The target was a bacterial YhcG N-terminal domain-containing protein, possibly just one domain of it. The binding site was a mostly helical surface, with aromatic and aliphatic side chains alongside polar and charged ones.

Target sequence: MDKRFIDIIQLIKYSRINAIKVVNTELINLYWNIGEHISKKIELAEWGDSVVSELAKYIQQNEPDIKGFSDKNLWRMKQFYEIYKGFPNLSTLLREIG

The starting binder was a 119-residue nanobody: EVQLLESGGGLVQPGGSLRLSCAASGRTSDLFSMAWFRQAPGKERELVSEIILGVIILYADSVKGRFTISRDNSKNTLYLQMNSLKPEDTAVYYCNARISRGKSLTDYWGQGTLVTVSS

Here is the predicted structure of the unmutated complex.
Amino acid sequence: MDKRFIDIIQLIKYSRINAIKVVNTELINLYWNIGEHISKKIELAEWGDSVVSELAKYIQQNEPDIKGFSDKNLWRMKQFYEIYKGFPNLSTLLREIG
Amino acid sequence: EVQLLESGGGLVQPGGSLRLSCAASGRTSDLFSMAWFRQAPGKERELVSEIILGVIILYADSVKGRFTISRDNSKNTLYLQMNSLKPEDTAVYYCNARISRGKSLTDYWGQGTLVTVSS
Repeated sequence: MDKRFIDIIQLIKYSRINAIKVVNTELINLYWNIGEHISKKIELAEWGDSVVSELAKYIQQNEPDIKGFSDKNLWRMKQFYEIYKGFPNLSTLLREIG
Repeated sequence: EVQLLESGGGLVQPGGSLRLSCAASGRTSDLFSMAWFRQAPGKERELVSEIILGVIILYADSVKGRFTISRDNSKNTLYLQMNSLKPEDTAVYYCNARISRGKSLTDYWGQGTLVTVSS
């Protein structure tokens, strides 16, 4: 490695790693919160199972710039929340992401 | 259906390293997670490491910093790099895949590969 450029190269690498971690953390928190909302609404019988497909269609039709919220992904968000809500230390679980 | 085939187990001295592989075949398009579990004699099967939704990586506290999970999507293969192995890591290691299809979530398991850490 050229000694003249070590500091600059390290700054670039550090910033890229940190940016990826921040984006991944926020996306995971969003998946958890959406999954929790869907899970609770269905459990309380406020929503039926068909609501997941209806929500996916609503997002596609009314918020076309929002990507990644197909009905498959919404089901996975619900499943993510339901499987991991019972872990005894949720903050430890979220810290191990990244 | 999904089939999982583990390989890479064996006998190793304490402080040594092994790399486990799990080749997945069949209908893997709706993958929720892939994981490594282990079961020592007389113990319950325990989670070692897991990749969830392709991006969330978990490690058991006992292996954190020593083991690294990874996946090669082009080969449809899950790996576990095990470094600084200890006698307490001795177990049968199992590959797990969970497939999400709508409301349904189905587990698939491999047959296991034995890891023995002994001087």

Numbering runs sequentially along each chain, without an antibody scheme, and every mutation was in the binder. All structures and outcomes here were computed rather than measured.

At the start, the binder's F32 in CDR1 lay against the target's R76, Q79, F80, I83 and Y84, while the binder's D30 formed salt bridges with the target's K72 and R76. CDR2 covered the region around the target's F80 and Y84, and CDR3 reached its D49, W75, Q79 and I83. This design was the first running best.

L to A at position 105, in CDR3, was predicted to reduce binding. The leucine had rested on the target's I83, and with alanine the binder could not be placed reliably. A lone methyl group may have been too short to cover that greasy surface.

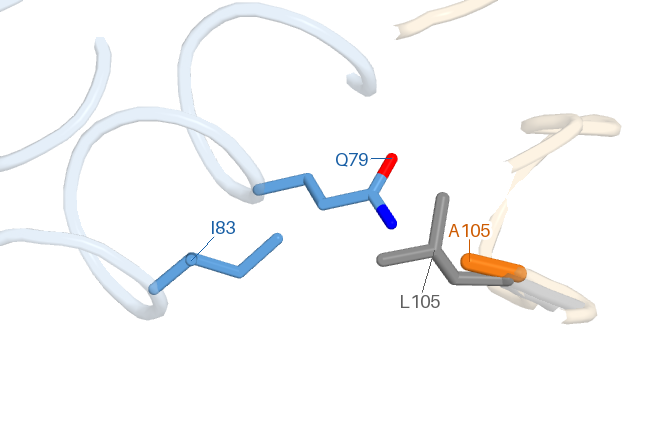
L to A at position 105 near the target's Q79 and I83, with the old side chain gray, the new one orange and target residues blue. Only one of the repeated predictions is pictured each time, with dashes for its possible hydrogen bonds; the discussion ignores those that don't recur across predictions.

S to Y at position 100, also in CDR3, yielded a looser binder in the prediction. Serine had hydrogen-bonded to the target's Q79, whereas the variant had no dependable pose. Tyrosine also has a hydroxyl, but carries it on a large ring, probably too far out for the same bond.

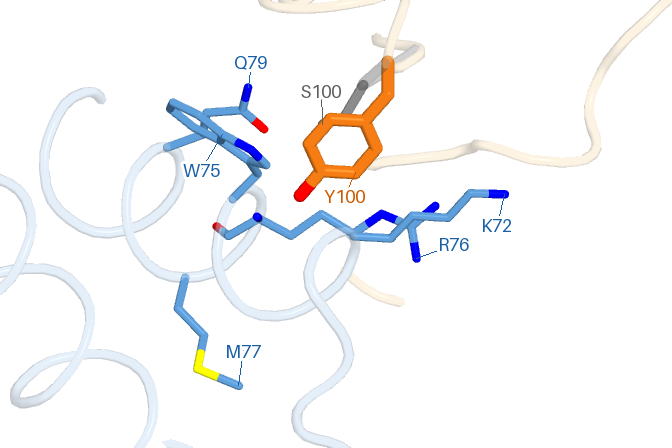
S to Y at position 100, laid onto the earlier design's pose, near the target's K72, W75, R76 and Q79.

Relative to the running best, R to F at position 98 together with S to V at position 104 made a poorer predicted binder. Both CDR3 residues had only grazed the target, R98 at I83 and Y84, and S104 at Q79. The variant's placement was uncertain, and neither hydrophobic replacement could be blamed individually.

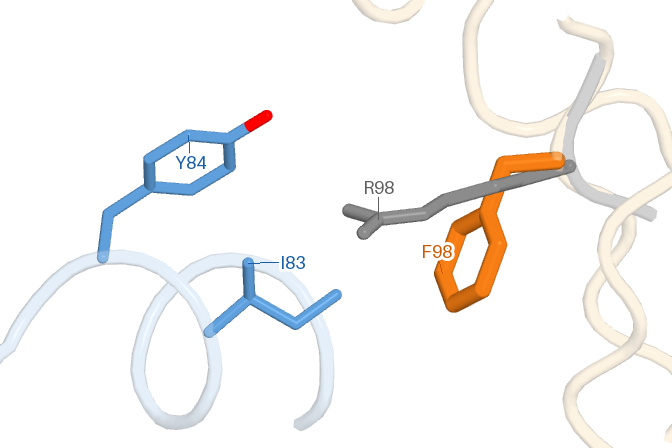
R to F at position 98, laid onto the earlier design's pose, beside the target's I83 and Y84.

Our model estimated that L to F at position 53, in CDR2, boosted binding. Leucine had touched the target's Y31 and F80, while phenylalanine packed only on F80. A ring may suit that aromatic neighbor better, though the contacts alone did not explain the gain. F53 was carried forward.

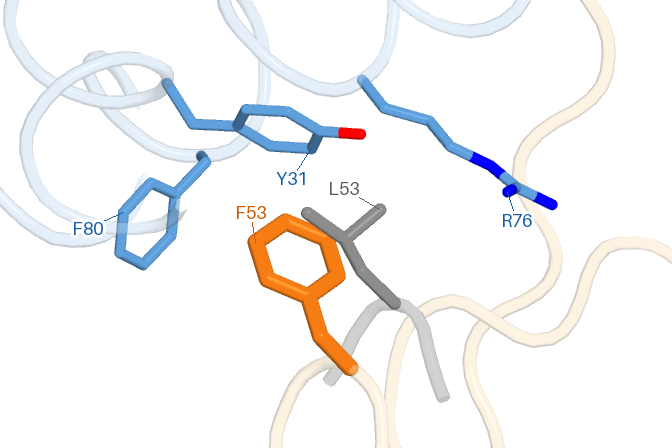
L to F at position 53, with the target's Y31, R76 and F80.

With I to Y at position 52 and F to V at position 53, the binder was predicted to be looser than the running best. I52 had sat against the target's F80 and Y84, and F53 against F80. Enlarging one side chain while shrinking its neighbor left no trustworthy pose, and either change could have been responsible.

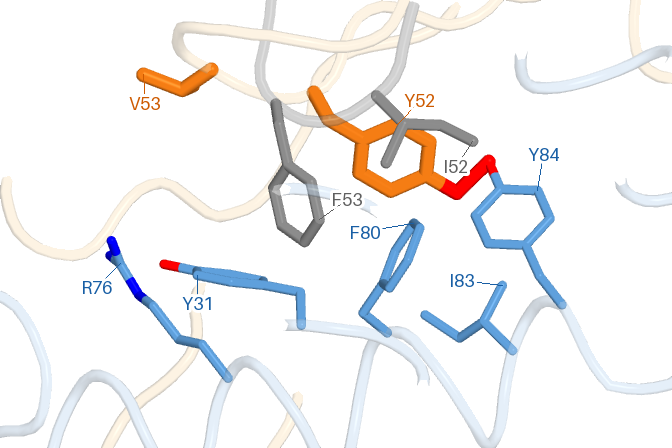
I to Y at position 52 and F to V at position 53, near the target's Y31, F80 and Y84.

Pairing I to Y at position 52 with I to N at position 56 reduced predicted binding. In CDR2, I56 had packed on the target's I28 and F80, a nonpolar setting with little to offer an asparagine amide. The new contacts could not be established, and the tyrosine's effect remained entangled with its partner's.

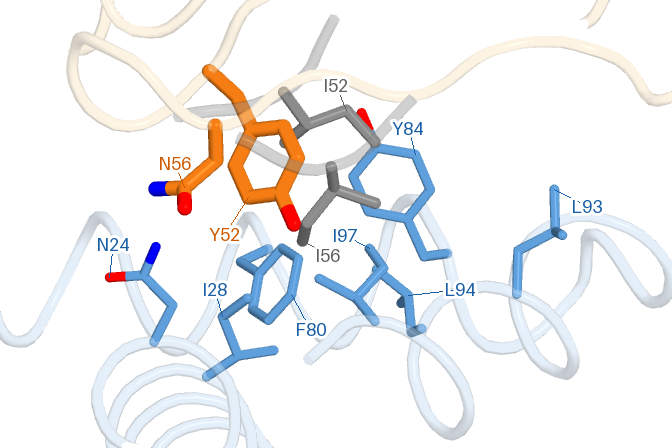
I to Y at position 52 and I to N at position 56, near the target's I28, F80 and Y84.

L to G at position 105 was expected to yield a much looser binder. In the running best, this leucine lay against the target's Q79 and I83. Glycine removes the side chain and makes the backbone more flexible, either of which might explain why the variant found no convincing pose.

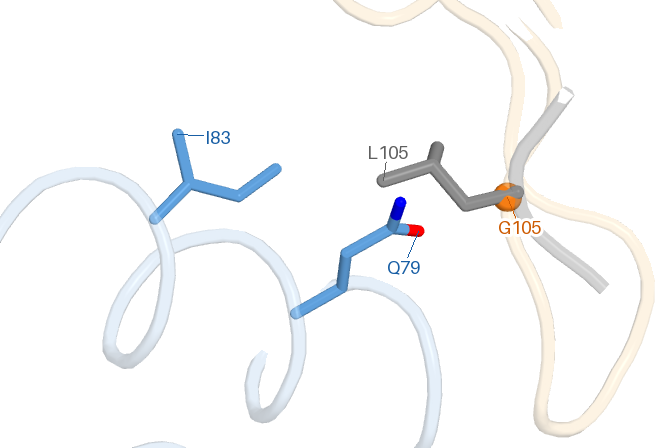
L to G at position 105, beside the target's Q79 and I83.

On its own, I to F at position 52 made a far poorer predicted binder than the running best. The isoleucine's packing on the target's F80 and Y84 gave way to an uncertain pose. Phenylalanine is hydrophobic too, so shape was the likelier problem, in keeping with both variants that had tyrosine here.

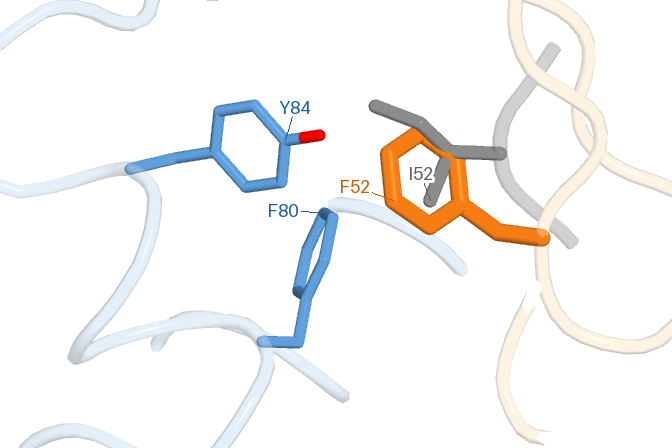
I to F at position 52, with the target's F80 and Y84.

The model estimated that L to S at position 105 greatly diminished binding. A small polar side chain replaced the one covering the target's Q79 and I83, and the binder could not be positioned with confidence. Together with alanine and glycine, serine suggested that this position needed nonpolar bulk.

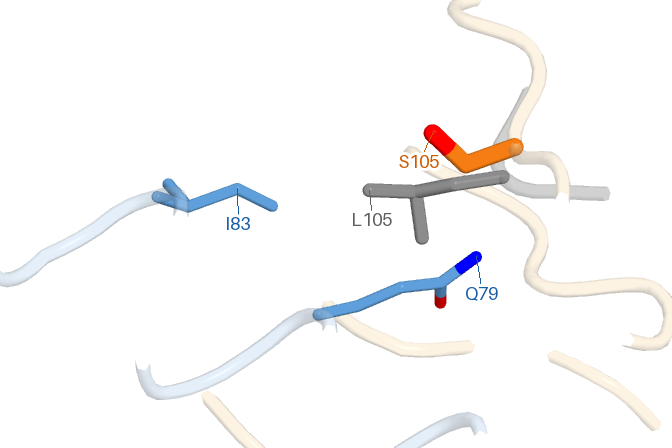
L to S at position 105, near the target's Q79 and I83.

With L to I at position 105, the binder was computed to be tighter than the running best. Isoleucine still packed on the target's Q79, though no longer on I83, and the binder's R98 gained a hydrogen bond to the target's Y84. Keeping the bulk while moving the branch point may have let nearby residues settle better. I105 joined F53 in the running best.

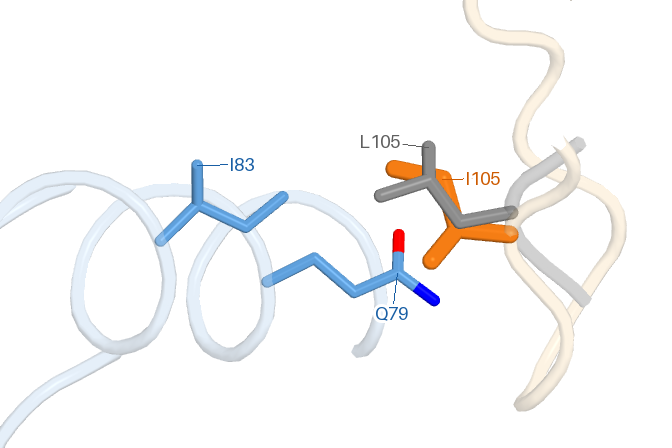
L to I at position 105, with the target's Q79 and I83.

In this updated binder, I to F at position 52 sharply reduced predicted binding. Isoleucine had again been resting on the target's F80 and Y84, and the ring again left the pose unresolved. The change in CDR3 had apparently made no extra room here.

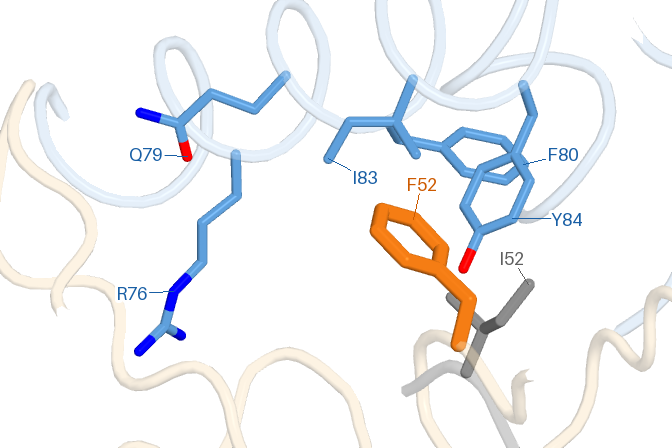
I to F at position 52, among the target's R76, Q79, F80, I83 and Y84.

F to L at position 32, in CDR1, yielded a much looser modelled binder. Phenylalanine had packed on the target's Q79, F80, I83 and Y84, while leucine only brushed R76, Q79 and I83. The binder's L58 also lost its contact with the target's Y84. New packing by the binder's F53 and I105, on the target's R76 and I83 respectively, did not compensate. The broad, flat ring seemed necessary to fill this central spot.

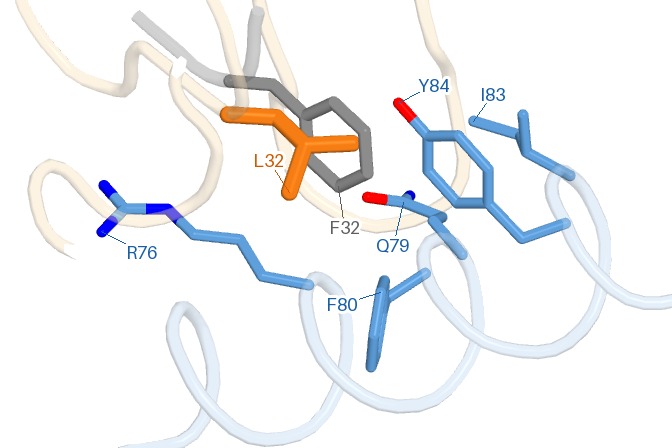
F to L at position 32, surrounded by the target's R76, Q79, F80, I83 and Y84.

Relative to the running best, S to D at position 100 made a far poorer predicted binder. Serine had hydrogen-bonded to the target's Q79, and the aspartate variant had no reliable pose. Aspartate is larger, charged and normally unable to donate a hydrogen bond, so it may have fitted badly despite the target's nearby K72 and R76.

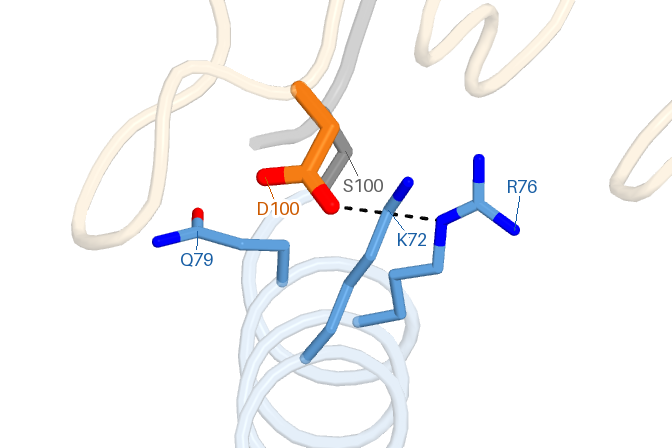
S to D at position 100, near the target's K72, R76 and Q79.

By the model's estimate, R to H at position 98 diminished binding. Arginine had been hydrogen-bonded to the target's Y84, whereas histidine made only glancing contact with I83. The shorter side chain probably lacked the reach.

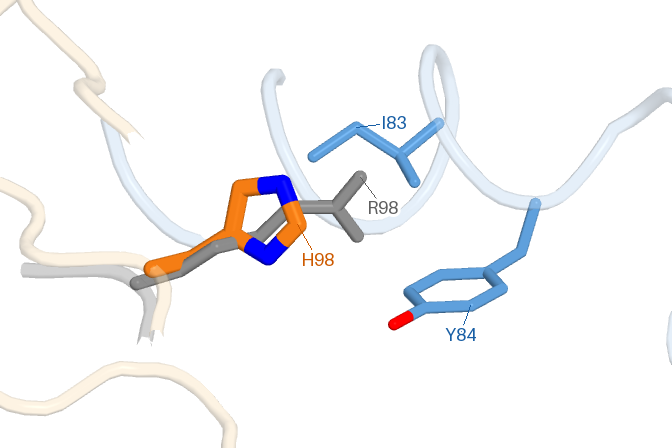
R to H at position 98, beside the target's I83 and Y84.

With S to Y at position 100, the binder was expected to be far looser than the running best. As before, the serine's hydrogen bond to the target's Q79 was exchanged for an undetermined pose. Both tyrosine and aspartate pointed to a spot suited to something small and neutral.

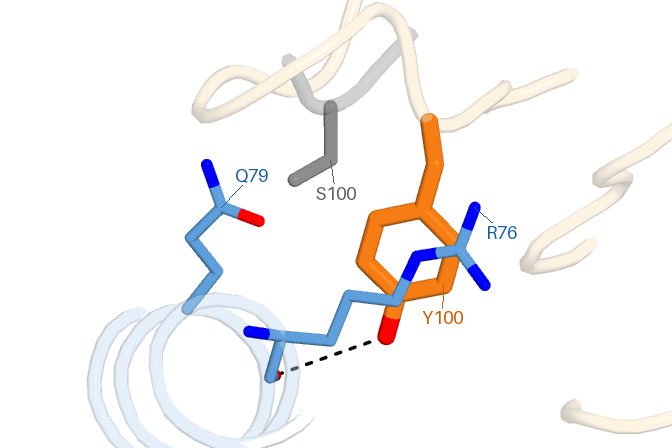
S to Y at position 100, with the target's R76 and Q79.

G to R at position 102, in CDR3, reduced predicted binding. Arginine kept glycine's backbone hydrogen bond to the target's Q79, packed on D71 and W75, and formed a salt bridge with D71. Elsewhere, the binder's F53 reached the target's R76, and backbone bonds to the target's Q79 shifted from the binder's K103 to R101 and S104. The target's Y84, however, lost packing from the binder's E50 and the hydrogen bond from R98. The rearrangement may have cost more than the salt bridge returned.

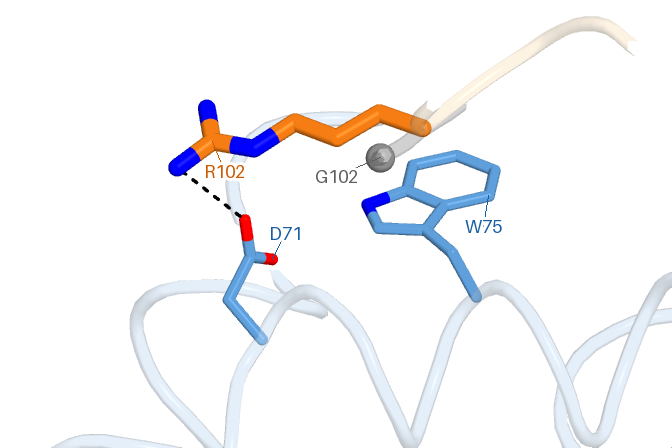
G to R at position 102, with the target's D71 and W75.

E to D at position 50, in CDR2, yielded a tighter binder in the prediction. Both acids packed on the target's Y84 and hydrogen-bonded to it, and the binder's F53 gained contact with the target's R76. The shorter acid perhaps allowed a closer fit while preserving the bond. D50 was carried forward.

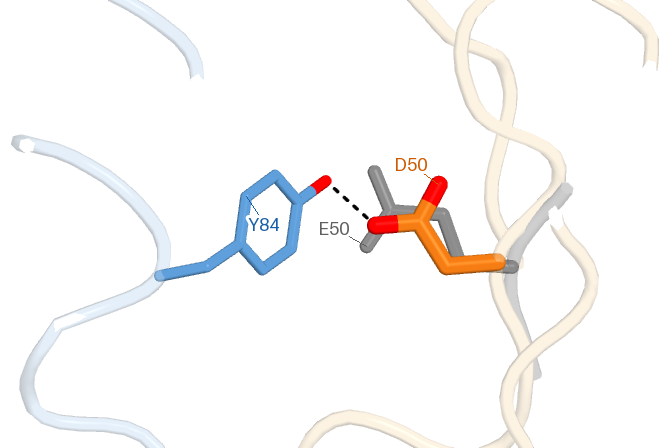
E to D at position 50, beside the target's Y84.

Relative to the running best, V to W at position 55 together with G to M at position 102 made a better predicted binder. In CDR2, valine had made no lasting contact, whereas tryptophan spread over the target's N24, L27, I28 and Y31, a largely nonpolar patch suited to a wide ring. Methionine kept the backbone bond to the target's Q79 and lay along D71, K72 and W75, reaching much the same area as arginine had but without a charge. Both mutations were kept, though their contributions could not be separated.

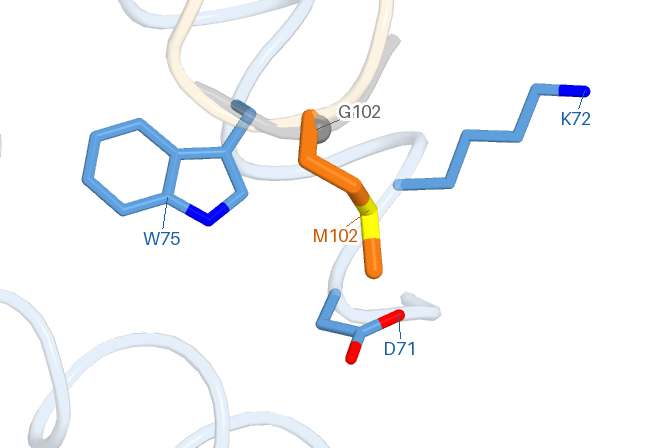
G to M at position 102, with the target's D71, K72 and W75.

Our model estimated that Y to H at position 59, in CDR2, left binding about the same. Neither residue made sustained contact with the target, which probably explains the indifference. The running best kept its tyrosine.

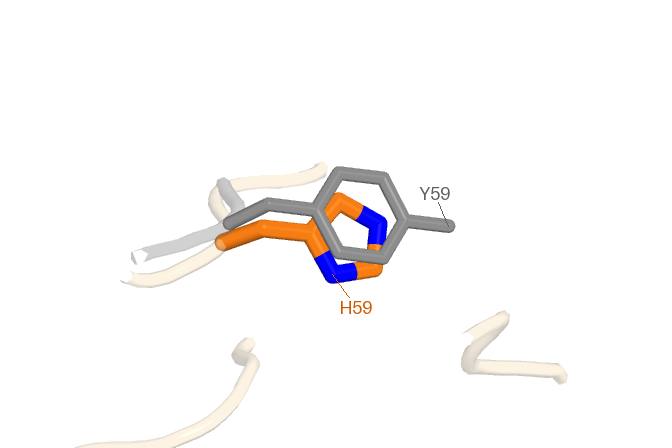
Y to H at position 59, with no target residue close enough to be drawn.

The best design overall carried D50, F53, W55, M102 and I105. It was predicted to bind far better than the start, although its modelled interface was only moderately confident.

Its sequence was: EVQLLESGGGLVQPGGSLRLSCAASGRTSDLFSMAWFRQAPGKERELVSDIIFGWIILYADSVKGRFTISRDNSKNTLYLQMNSLKPEDTAVYYCNARISRMKSITDYWGQGTLVTVSS

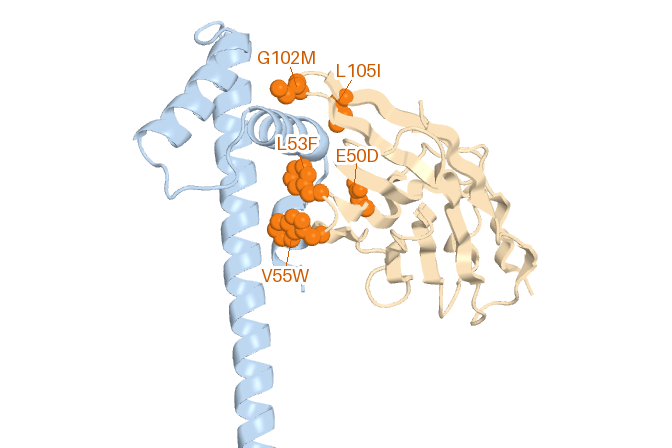
The whole final complex, with the target pale blue, the binder pale orange and side chains that differ from the start as orange spheres.

The predictions favored a binder that closely covered the target's F80, I83 and Y84. On the binder, that meant an aromatic ring at positions 32 and 53, a compact isoleucine at 52, and a short acid at 50 to hydrogen-bond with the target's Y84. The binder's I56 and L58 extended the hydrophobic cover, and W55 added the target's N24 to Y31 patch, although it was only tested alongside M102.

Around the target's Q79, the predictions favored the binder's small serine at 100, a backbone hydrogen bond from 102, and isoleucine at 105. Arginine beat histidine at 98, even though it ended up packing on the target's I83 rather than bonding to Y84. The binder's D30, K64 and K103 formed salt bridges with the target's K72, E96 and D49, respectively, but their value was never tested.

The changes to avoid, by these predictions, were a ring at binder position 52, leucine in place of the ring at 32, a bulky or acidic residue at 100, a small residue at 105, and arginine at 102, where new contacts came with losses at the target's Y84.